Student: The target is the bacterial iron transport protein FeoA: MDMSRTVVPALDLVSLPRRQRATVAAIDWTRLAVPEARRLRELGFDEGVAVEVLHRASLGSGPIACRIGRMTVALRRAVAGAVHVAPATAE

The starting nanobody, numbered sequentially along its chain, is: EVKLVESGGGLVQPGGSLRLSCAASGSISRFILMGWYRQTPGKQRDLVADITSDGDTGYGDSVKGRFTISRDNTKNTVYLQMNSLKPEDTAVYYCYGLANGGATYWGQGTQVTVSS

Backbone model:
């Protein structure tokens, strides 16, 4: 098993099942261009913020609709892949 | 009921320009994403361009540099300026909208034909 590899949460926004509640666990800011990082900050992505995927465009690699806090936003998949999440516990 | 209504299609010569418009009507307060897909007979719909409510744009590779998407959030309207048109741009262009609650909507399509 590759224990030397940086272990990130296996789940990111691209992989999070639709309608599963989660929280932002980490954002890989190094994967994002400056305008992309600025946009995520302006939209309120931060550790601990509630997030949920509402819809994935089935036509190729289209954007993902997600809820972040109390807002609904559209993210490009490349940007969404930088957002790592932890699923909320039931209850 | 929410409707997306396209306009501005037509016949144009190679090298020409067209401007497409898509207006949303009905009871929905805003779209978080609006844009355009196009389809030729026998093929899947391809992304042309889209724009988020906060102004982030995306383009298909074949149209980058030639097409420009813009948006008037006060009217729930999106525009596609199409320049340097080529015969391969001939297609039905569909307006697409993603609403705040996650529902998706498609327009009826408008034909664009680029032919000498």
């Amino acid at each position: 098993m590759d224990m030397s590899r940086t272990v990130v949460p296996a789940l990111d926004l691209v992989s999070l099942p639709r309608r599963q509640r989660a929280t932002v666990a980490a954002i890989d800011w190094t994967r994002l261009a400056v305008p992309e990082a600025r946009r995520l900050r302006e939209l309120g992505f931060d550790e601990g913020v509630a997030v949920e995927v509402l819809h994935r465009a089935s036509l190729g690699s289209g954007p993902i609709a997600c809820r972040i806090g109390r807002m609904t936003v559209a993210l490009r998949r490349a940007v969404a892949g930088a957002v790592h999440v932890a699923p909320a516990t039931a209850e | 009921e929410v409707k997306l209504v396209e306009s501005g299609g037509g016949l144009v010569q190679p090298g020409g320009s067209l401007r497409l418009s898509c207006a949303a009507s009905g009871s929905i307060s805003r779209f978080i994403l609006m844009g355009w897909y196009r389809q030729t007979p026998g093929k899947q719909r391809d992304l042309v361009a889209d724009i988020t409510s906060d102004g982030d744009t995306g383009y298909g590779d074949s149209v980058k540099g030639r097409f420009t998407i813009s948006r008037d959030n006060t009217k729930n309207t999106v525009y596609l300026q199409m320049n340097s048109l080529k015969p391969e741009d001939t297609a039905v262009y569909y307006c697409y909208g993603l609403a705040n609650g996650g529902a998706t909507y498609w327009g009826q399509g408008t034909q664009v034909t680029v032919s000498s």

Where do they meet?

Tutor: The site on FeoA includes helical Pro35, Glu36 and Arg39, strand residues His55, Ala65 and Thr72 to Ala74, and loop residues Ala57 to Leu59, Pro63 and Arg76. The nanobody's CDR1 lies on the strands and Pro63, its CDR2 aspartates pair with the arginines, and CDR3 reaches His55 and Ala65. Framework Tyr37 and Trp106 rest against the target's Leu59. Every structure and outcome here is a prediction, with no measured affinity behind it.

Student: What does Ile32→Lys/Gly101→Asp do to the nanobody?

Tutor: Predicted affinity is lower, and the starting design stays. Ile32 in CDR1 lies against the target's Thr72, Val73 and Ala74, while Gly101 in CDR3 only grazes Arg19. The variant has no reliable pose. A charged lysine may suit that largely nonpolar patch poorly, but the two mutations cannot be separated.

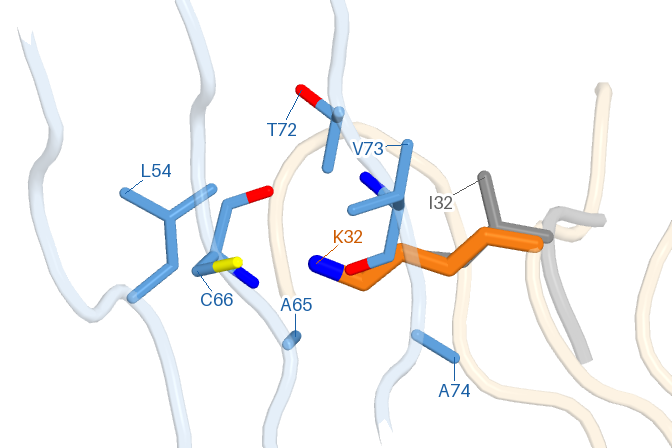
Ile32→Lys, laid onto the earlier pose near the target's Thr72, Val73 and Ala74, with the old side chain gray, the new one orange and target residues blue. In every panel, a dashed line is a polar contact in that particular model; the text counts only contacts that most of the models share.

Student: And Asp56→Leu/Thr104→Asp?

Tutor: Predicted affinity is much higher, making this the best design so far. In CDR2, position 56 gives up its salt bridge to the target's Arg76 but keeps the backbone hydrogen bond, and leucine extends its packing from Arg39 to Pro35 and Glu36. Covering the carbon-rich parts of that helix may be worth more than the charge pair. In CDR3, Thr104 rests on His55, whereas aspartate only brushes His55, Ala57 and Ser58. The binder's Leu33 also gains contact with Ala74, and Tyr96 and Leu98 with Pro63. Both mutations carry forward, with the credit unassigned.

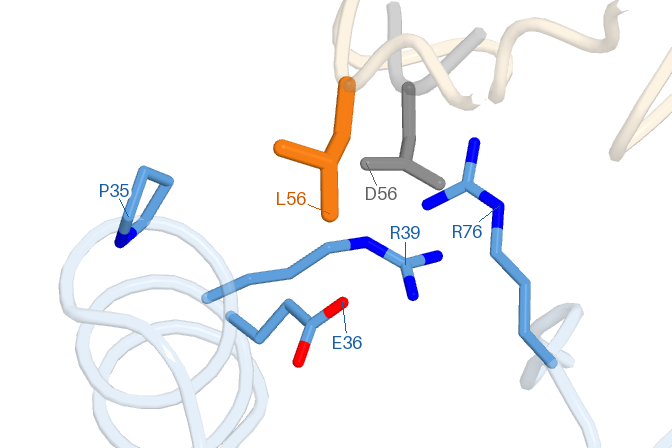
Asp56→Leu with the target's Pro35, Glu36, Arg39 and Arg76.

Student: How about Leu98→Tyr/Gly102→Ala, both in CDR3?

Tutor: They are predicted to impair binding severely. Leu98 sits against the target's Pro63 and Ala65, and Gly102 makes a backbone hydrogen bond to His55. No dependable pose emerges afterwards. Tyrosine may be too bulky, or alanine may restrict a backbone shape that glycine allows.

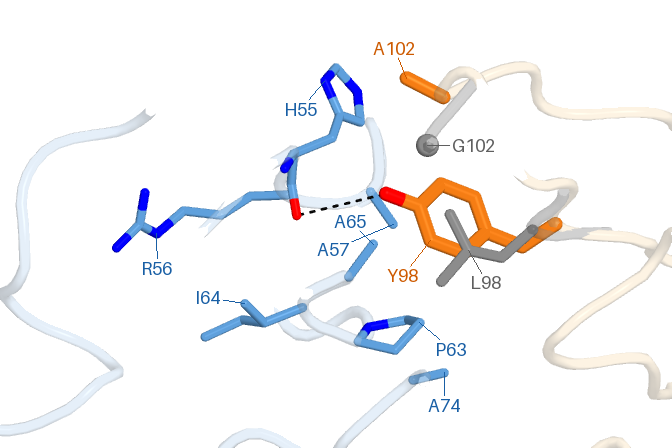
Leu98→Tyr/Gly102→Ala near the target's His55, Pro63 and Ala65.

Student: What comes of Asp54→Tyr/Tyr96→Leu?

Tutor: Predicted affinity falls sharply. Tyr54 in CDR2 touches the target's Arg39 and Leu43 and makes hydrogen bonds involving the backbone with Arg39 and Ala74, but the aspartate's salt bridge to Arg39 is gone. The binder's Thr52 also loses Arg39, while Leu96 still meets Pro63. The new contacts apparently fail to replace the charge pair, though the smaller side chain at 96 may contribute.

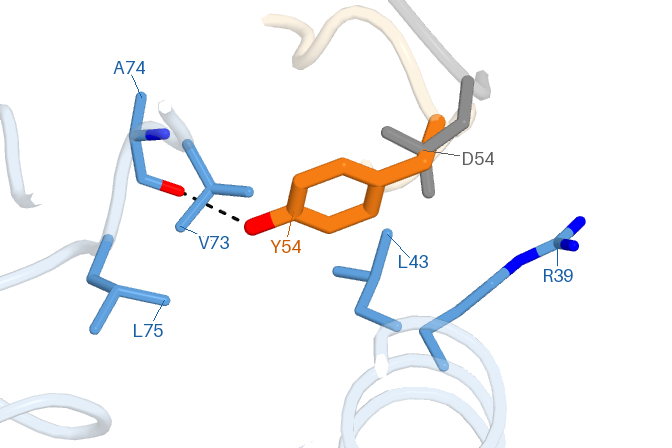
Asp54→Tyr with the target's Arg39, Leu43 and Ala74.

Student: And Asp54→Tyr/Leu56→Tyr/Thr57→Ser, all in CDR2?

Tutor: Here predicted affinity is far lower, with no trustworthy pose. The design removes the salt bridge to the target's Arg39 and replaces the leucine lying on the helix; Thr57 only skims Arg76. Two large rings so close together could crowd the helix.

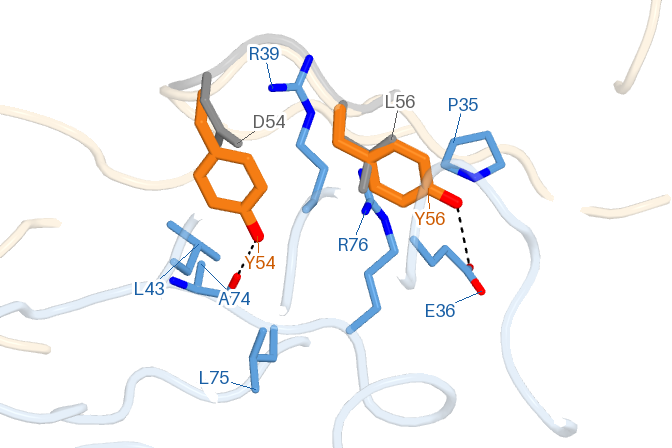
Leu56→Tyr and Asp54→Tyr near the target's Pro35, Glu36, Arg39 and Arg76.

Student: What about Leu33→Gln/Asp50→Gly/Thr52→His?

Tutor: This set is predicted to impair binding greatly, and its placement is uncertain. Beforehand, Leu33 in CDR1 covers the target's Pro63 and Ala74, Asp50 pairs with Arg76, and Thr52 leans on Arg39. Putting a polar group on a nonpolar patch, removing a charge and adding a ring could each be costly.

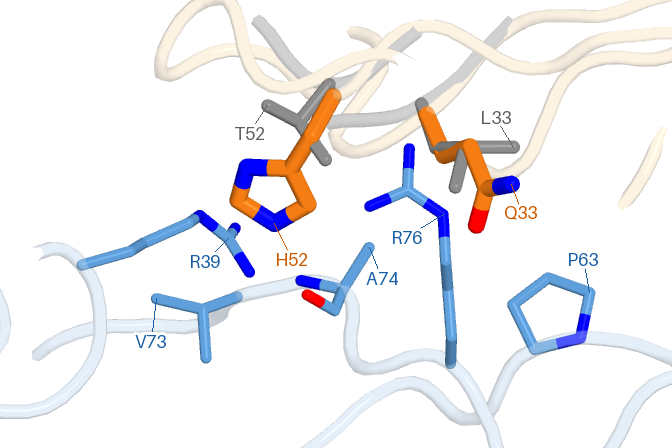
Leu33→Gln and Thr52→His, laid onto the earlier pose near the target's Arg39, Pro63, Ala74 and Arg76.

Student: What happens with Ala99→Ile/Ala103→Gly?

Tutor: Predicted affinity is higher, and both mutations join the best design so far. Neither alanine has a lasting contact with the target. Ile99 has none either, and Gly103 just grazes His55, so their own contacts do not explain the gain. They may reshape CDR3, since in this design the binder's Asp104 hydrogen-bonds to His55 and Ser58.

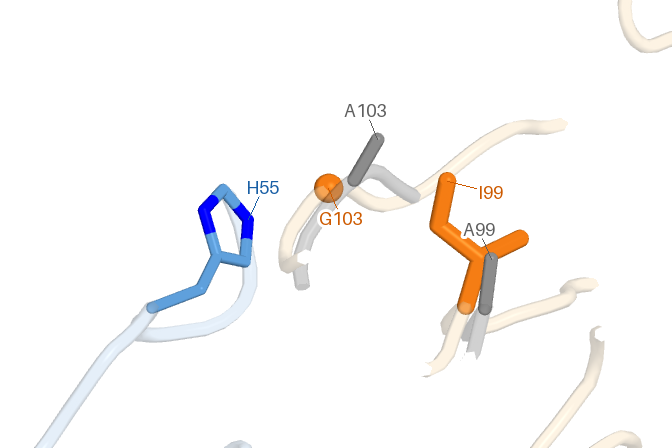
Ala103→Gly and Ala99→Ile with the target's His55.

Student: Then Leu98→Phe/Asp104→Arg?

Tutor: Predicted affinity drops steeply, and no convincing pose remains. Leu98 fits against the target's His55, Pro63 and Ala65, where a ring may lack room. Asp104 accepts hydrogen bonds from the His55 and Ser58 region, including Ser58's backbone, a job that a long, positive arginine is poorly built for.

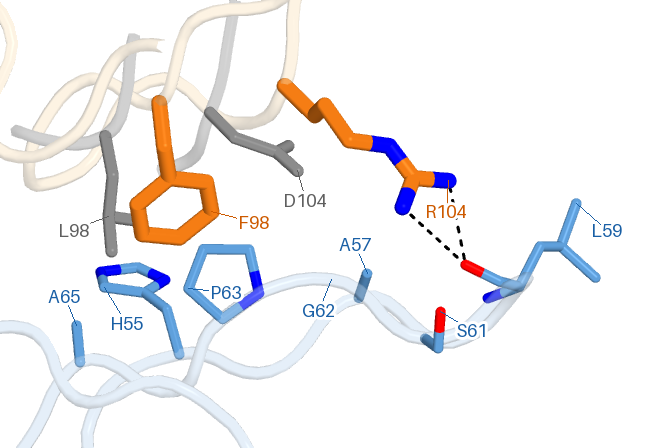
Asp104→Arg/Leu98→Phe near the target's His55, Ala57, Pro63 and Ala65.

Student: How does Leu33→Ile/Asp50→Trp fare?

Tutor: It is predicted to impair binding heavily, with no reliable placement. Tryptophan cannot reproduce Asp50's salt bridge to the target's Arg76, and it needs much more space. Isoleucine stays nonpolar, but branches nearer the backbone than leucine and may fit Pro63 and Ala74 differently.

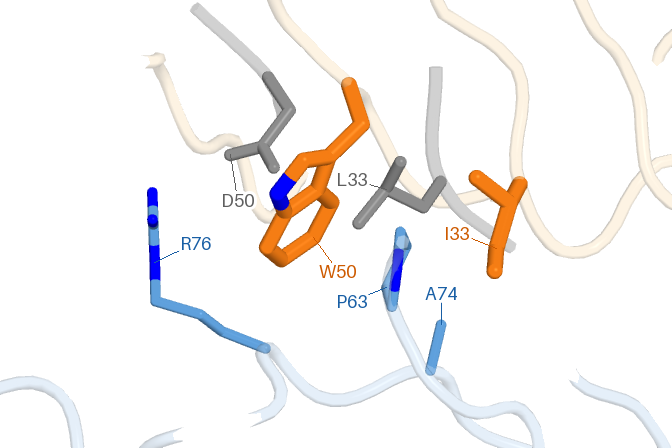
Leu33→Ile/Asp50→Trp near the target's Pro63, Ala74 and Arg76.

Student: And Leu33→Phe/Thr57→Asp/Tyr96→Trp?

Tutor: Predicted affinity is much lower. Phe33 keeps the target's Pro63 and Ala74 and adds Arg76, while Trp96 keeps Pro63 and adds Ala57. Asp57, like the threonine, hardly meets Arg76, and Asp50 gains a backbone hydrogen bond to it. However, the binder's Ile32 loses Ala65 and Leu98 loses Pro63. The larger rings may gain their contacts by displacing well-fitted neighbors.

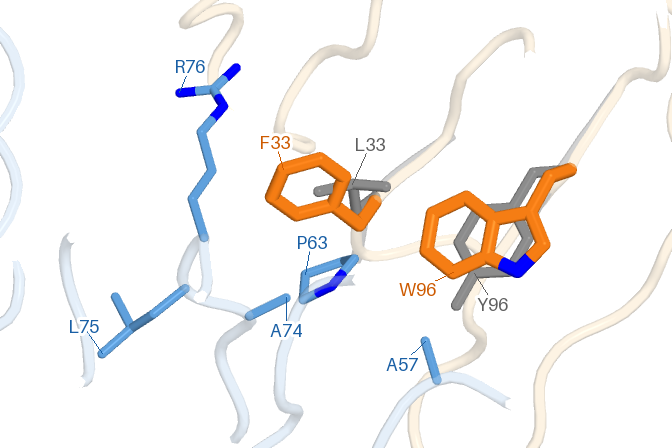
Leu33→Phe and Tyr96→Trp with the target's Ala57, Pro63, Ala74 and Arg76.

Student: What does Ile51→Asp/Thr57→Ala/Gly58→Asn do?

Tutor: It is predicted to improve binding, so all three enter the best design so far. These CDR2 positions start with only glancing contact with the target's Arg76. That stays true of Asp51 and Ala57, but Asn58 now packs against the arginine. This contact is a plausible contributor, as is the extra negative charge nearby, although Asp51 shows no salt bridge and no mutation is isolated.

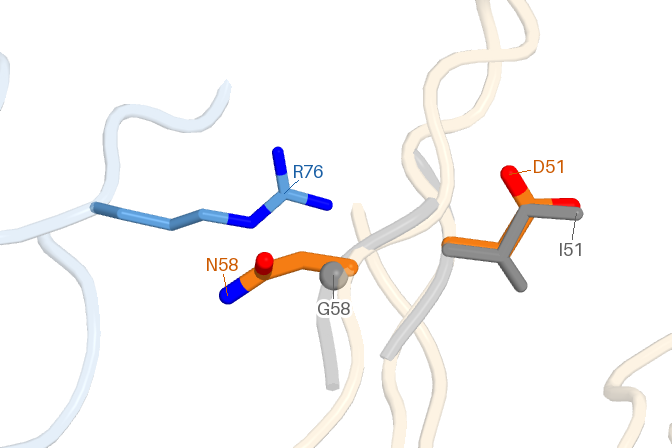
Gly58→Asn and Ile51→Asp with the target's Arg76.

Student: What about Leu33→Ile/Asp54→Gly?

Tutor: A large fall in affinity is predicted, and the pose is unresolved. Glycine removes the side chain that pairs with the target's Arg39, while isoleucine changes the shape presented to Pro63 and Ala74. Both designs containing Ile33 also lose a salt-bridging aspartate, so isoleucine's own effect is unknown.

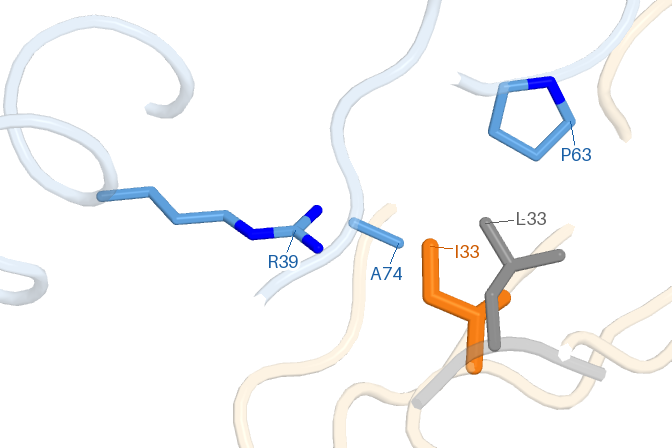
Leu33→Ile with the target's Arg39, Pro63 and Ala74.

Student: And Gly102→Glu/Asp104→Asn?

Tutor: Predicted affinity is far lower, again without a dependable pose. Gly102, now only brushing the target's His55, acquires a long charged side chain. Asparagine matches Asp104 in size, but loses the charge and trades an acceptor oxygen for a donor group, which could disrupt the hydrogen bonds to His55 and Ser58.

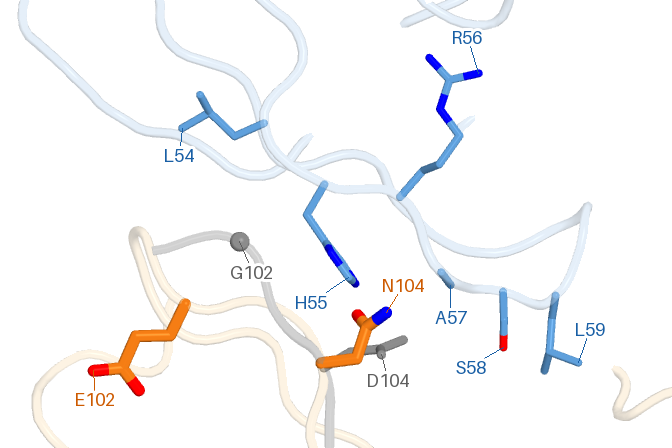
Asp104→Asn/Gly102→Glu near the target's His55, Ala57 and Ser58.

Student: What follows from the binder's Ala57→Thr/Gly102→Gln?

Tutor: The pair is predicted to impair binding markedly. Before and after, position 57 skims the target's Arg76 and position 102 skims His55. The visible change is at the binder's Asp104, which loses its hydrogen bond and packing with His55. A side chain at 102 may disturb the loop that positions it, consistent with the alanine and glutamate designs, though restoring threonine could also matter.

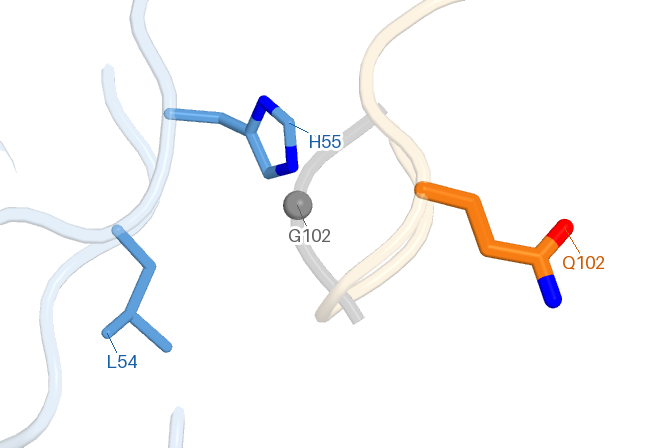
Gly102→Gln with the target's Leu54 and His55.

Student: And Ala57→Asp/Tyr96→Ile/Gly101→Asp on the binder?

Tutor: Predicted affinity is much lower. Tyr96 rests on the target's Pro63, whereas isoleucine loses that contact and only grazes the target's Ala57. Positions 57 and 101 remain at the fringes of Arg76 and Arg19, with no new salt bridges, and Leu98 gains Ile64. Aromatic rings pack well on proline, so losing tyrosine is a plausible cause, though not an isolated one.

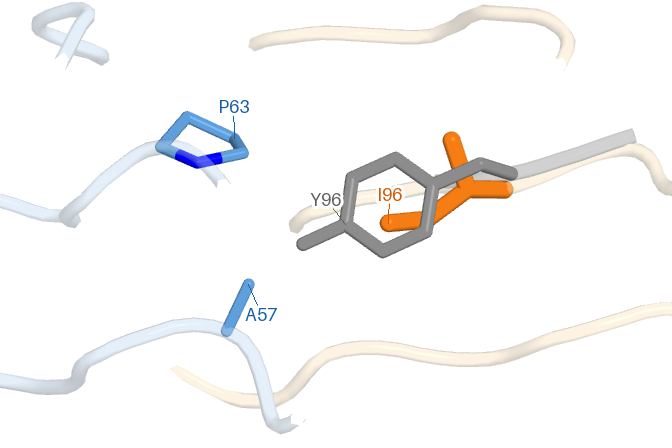
Tyr96→Ile with the target's Ala57 and Pro63.

Student: How about Ile32→Tyr/Asp54→Phe?

Tutor: This is predicted to impair binding severely, leaving no credible pose. Ile32 nestles against the target's Ala65, Thr72, Val73 and Ala74, where tyrosine may be too large. Phenylalanine removes the salt bridge to Arg39, as every replacement of Asp54 does.

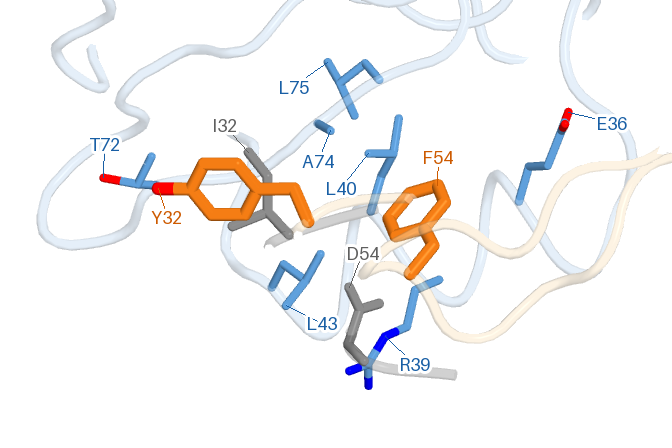
Ile32→Tyr/Asp54→Phe near the target's Arg39, Leu43, Thr72 and Ala74.

Student: Which design is best overall?

Tutor: The one combining Ile51→Asp, Asp56→Leu, Thr57→Ala, Gly58→Asn, Ala99→Ile, Ala103→Gly and Thr104→Asp. Its predicted affinity is far higher than the starting design's, and its interface is modelled with confidence. Its sequence is: EVKLVESGGGLVQPGGSLRLSCAASGSISRFILMGWYRQTPGKQRDLVADDTSDGLANYGDSVKGRFTISRDNTKNTVYLQMNSLKPEDTAVYYCYGLINGGGDYWGQGTQVTVSS

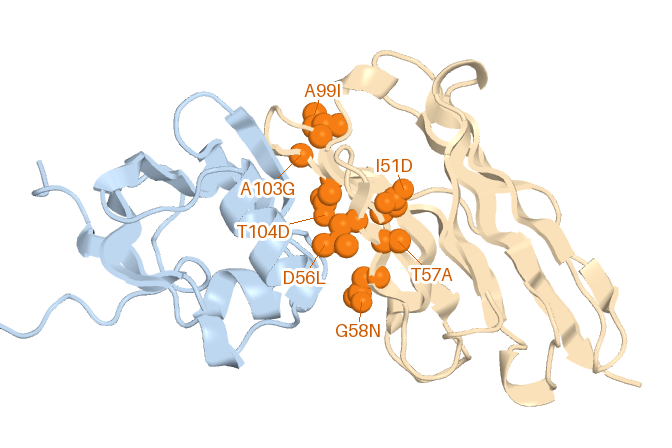
The final complex, with the target pale blue, the binder pale orange and side chains that differ from the start as orange spheres.

Student: So what does FeoA want from a binder?

Tutor: The predictions favor acidic partners for its arginines, with the binder's Asp50 at Arg76 and Asp54 at Arg39. Beside them, they favor nonpolar Leu56 on the helix and Asn58 against Arg76. The patch around the target's Pro63, Ala65 and Ala74 suits medium-sized aliphatic side chains, namely Ile32, Leu33 and Leu98, with Tyr96 on the proline. Asp104 supplies hydrogen-bond acceptors for His55 and Ser58, in a loop that appears to prefer glycine at 102 and 103. Framework Tyr37 and Trp106 cover Leu59, though neither is varied.

The predictions disfavor removing the aspartates at 50, 54 or 104, putting large rings or polar groups at the aliphatic positions, and adding a side chain at 102. Because the mutations always come in groups, each single-position preference remains an inference.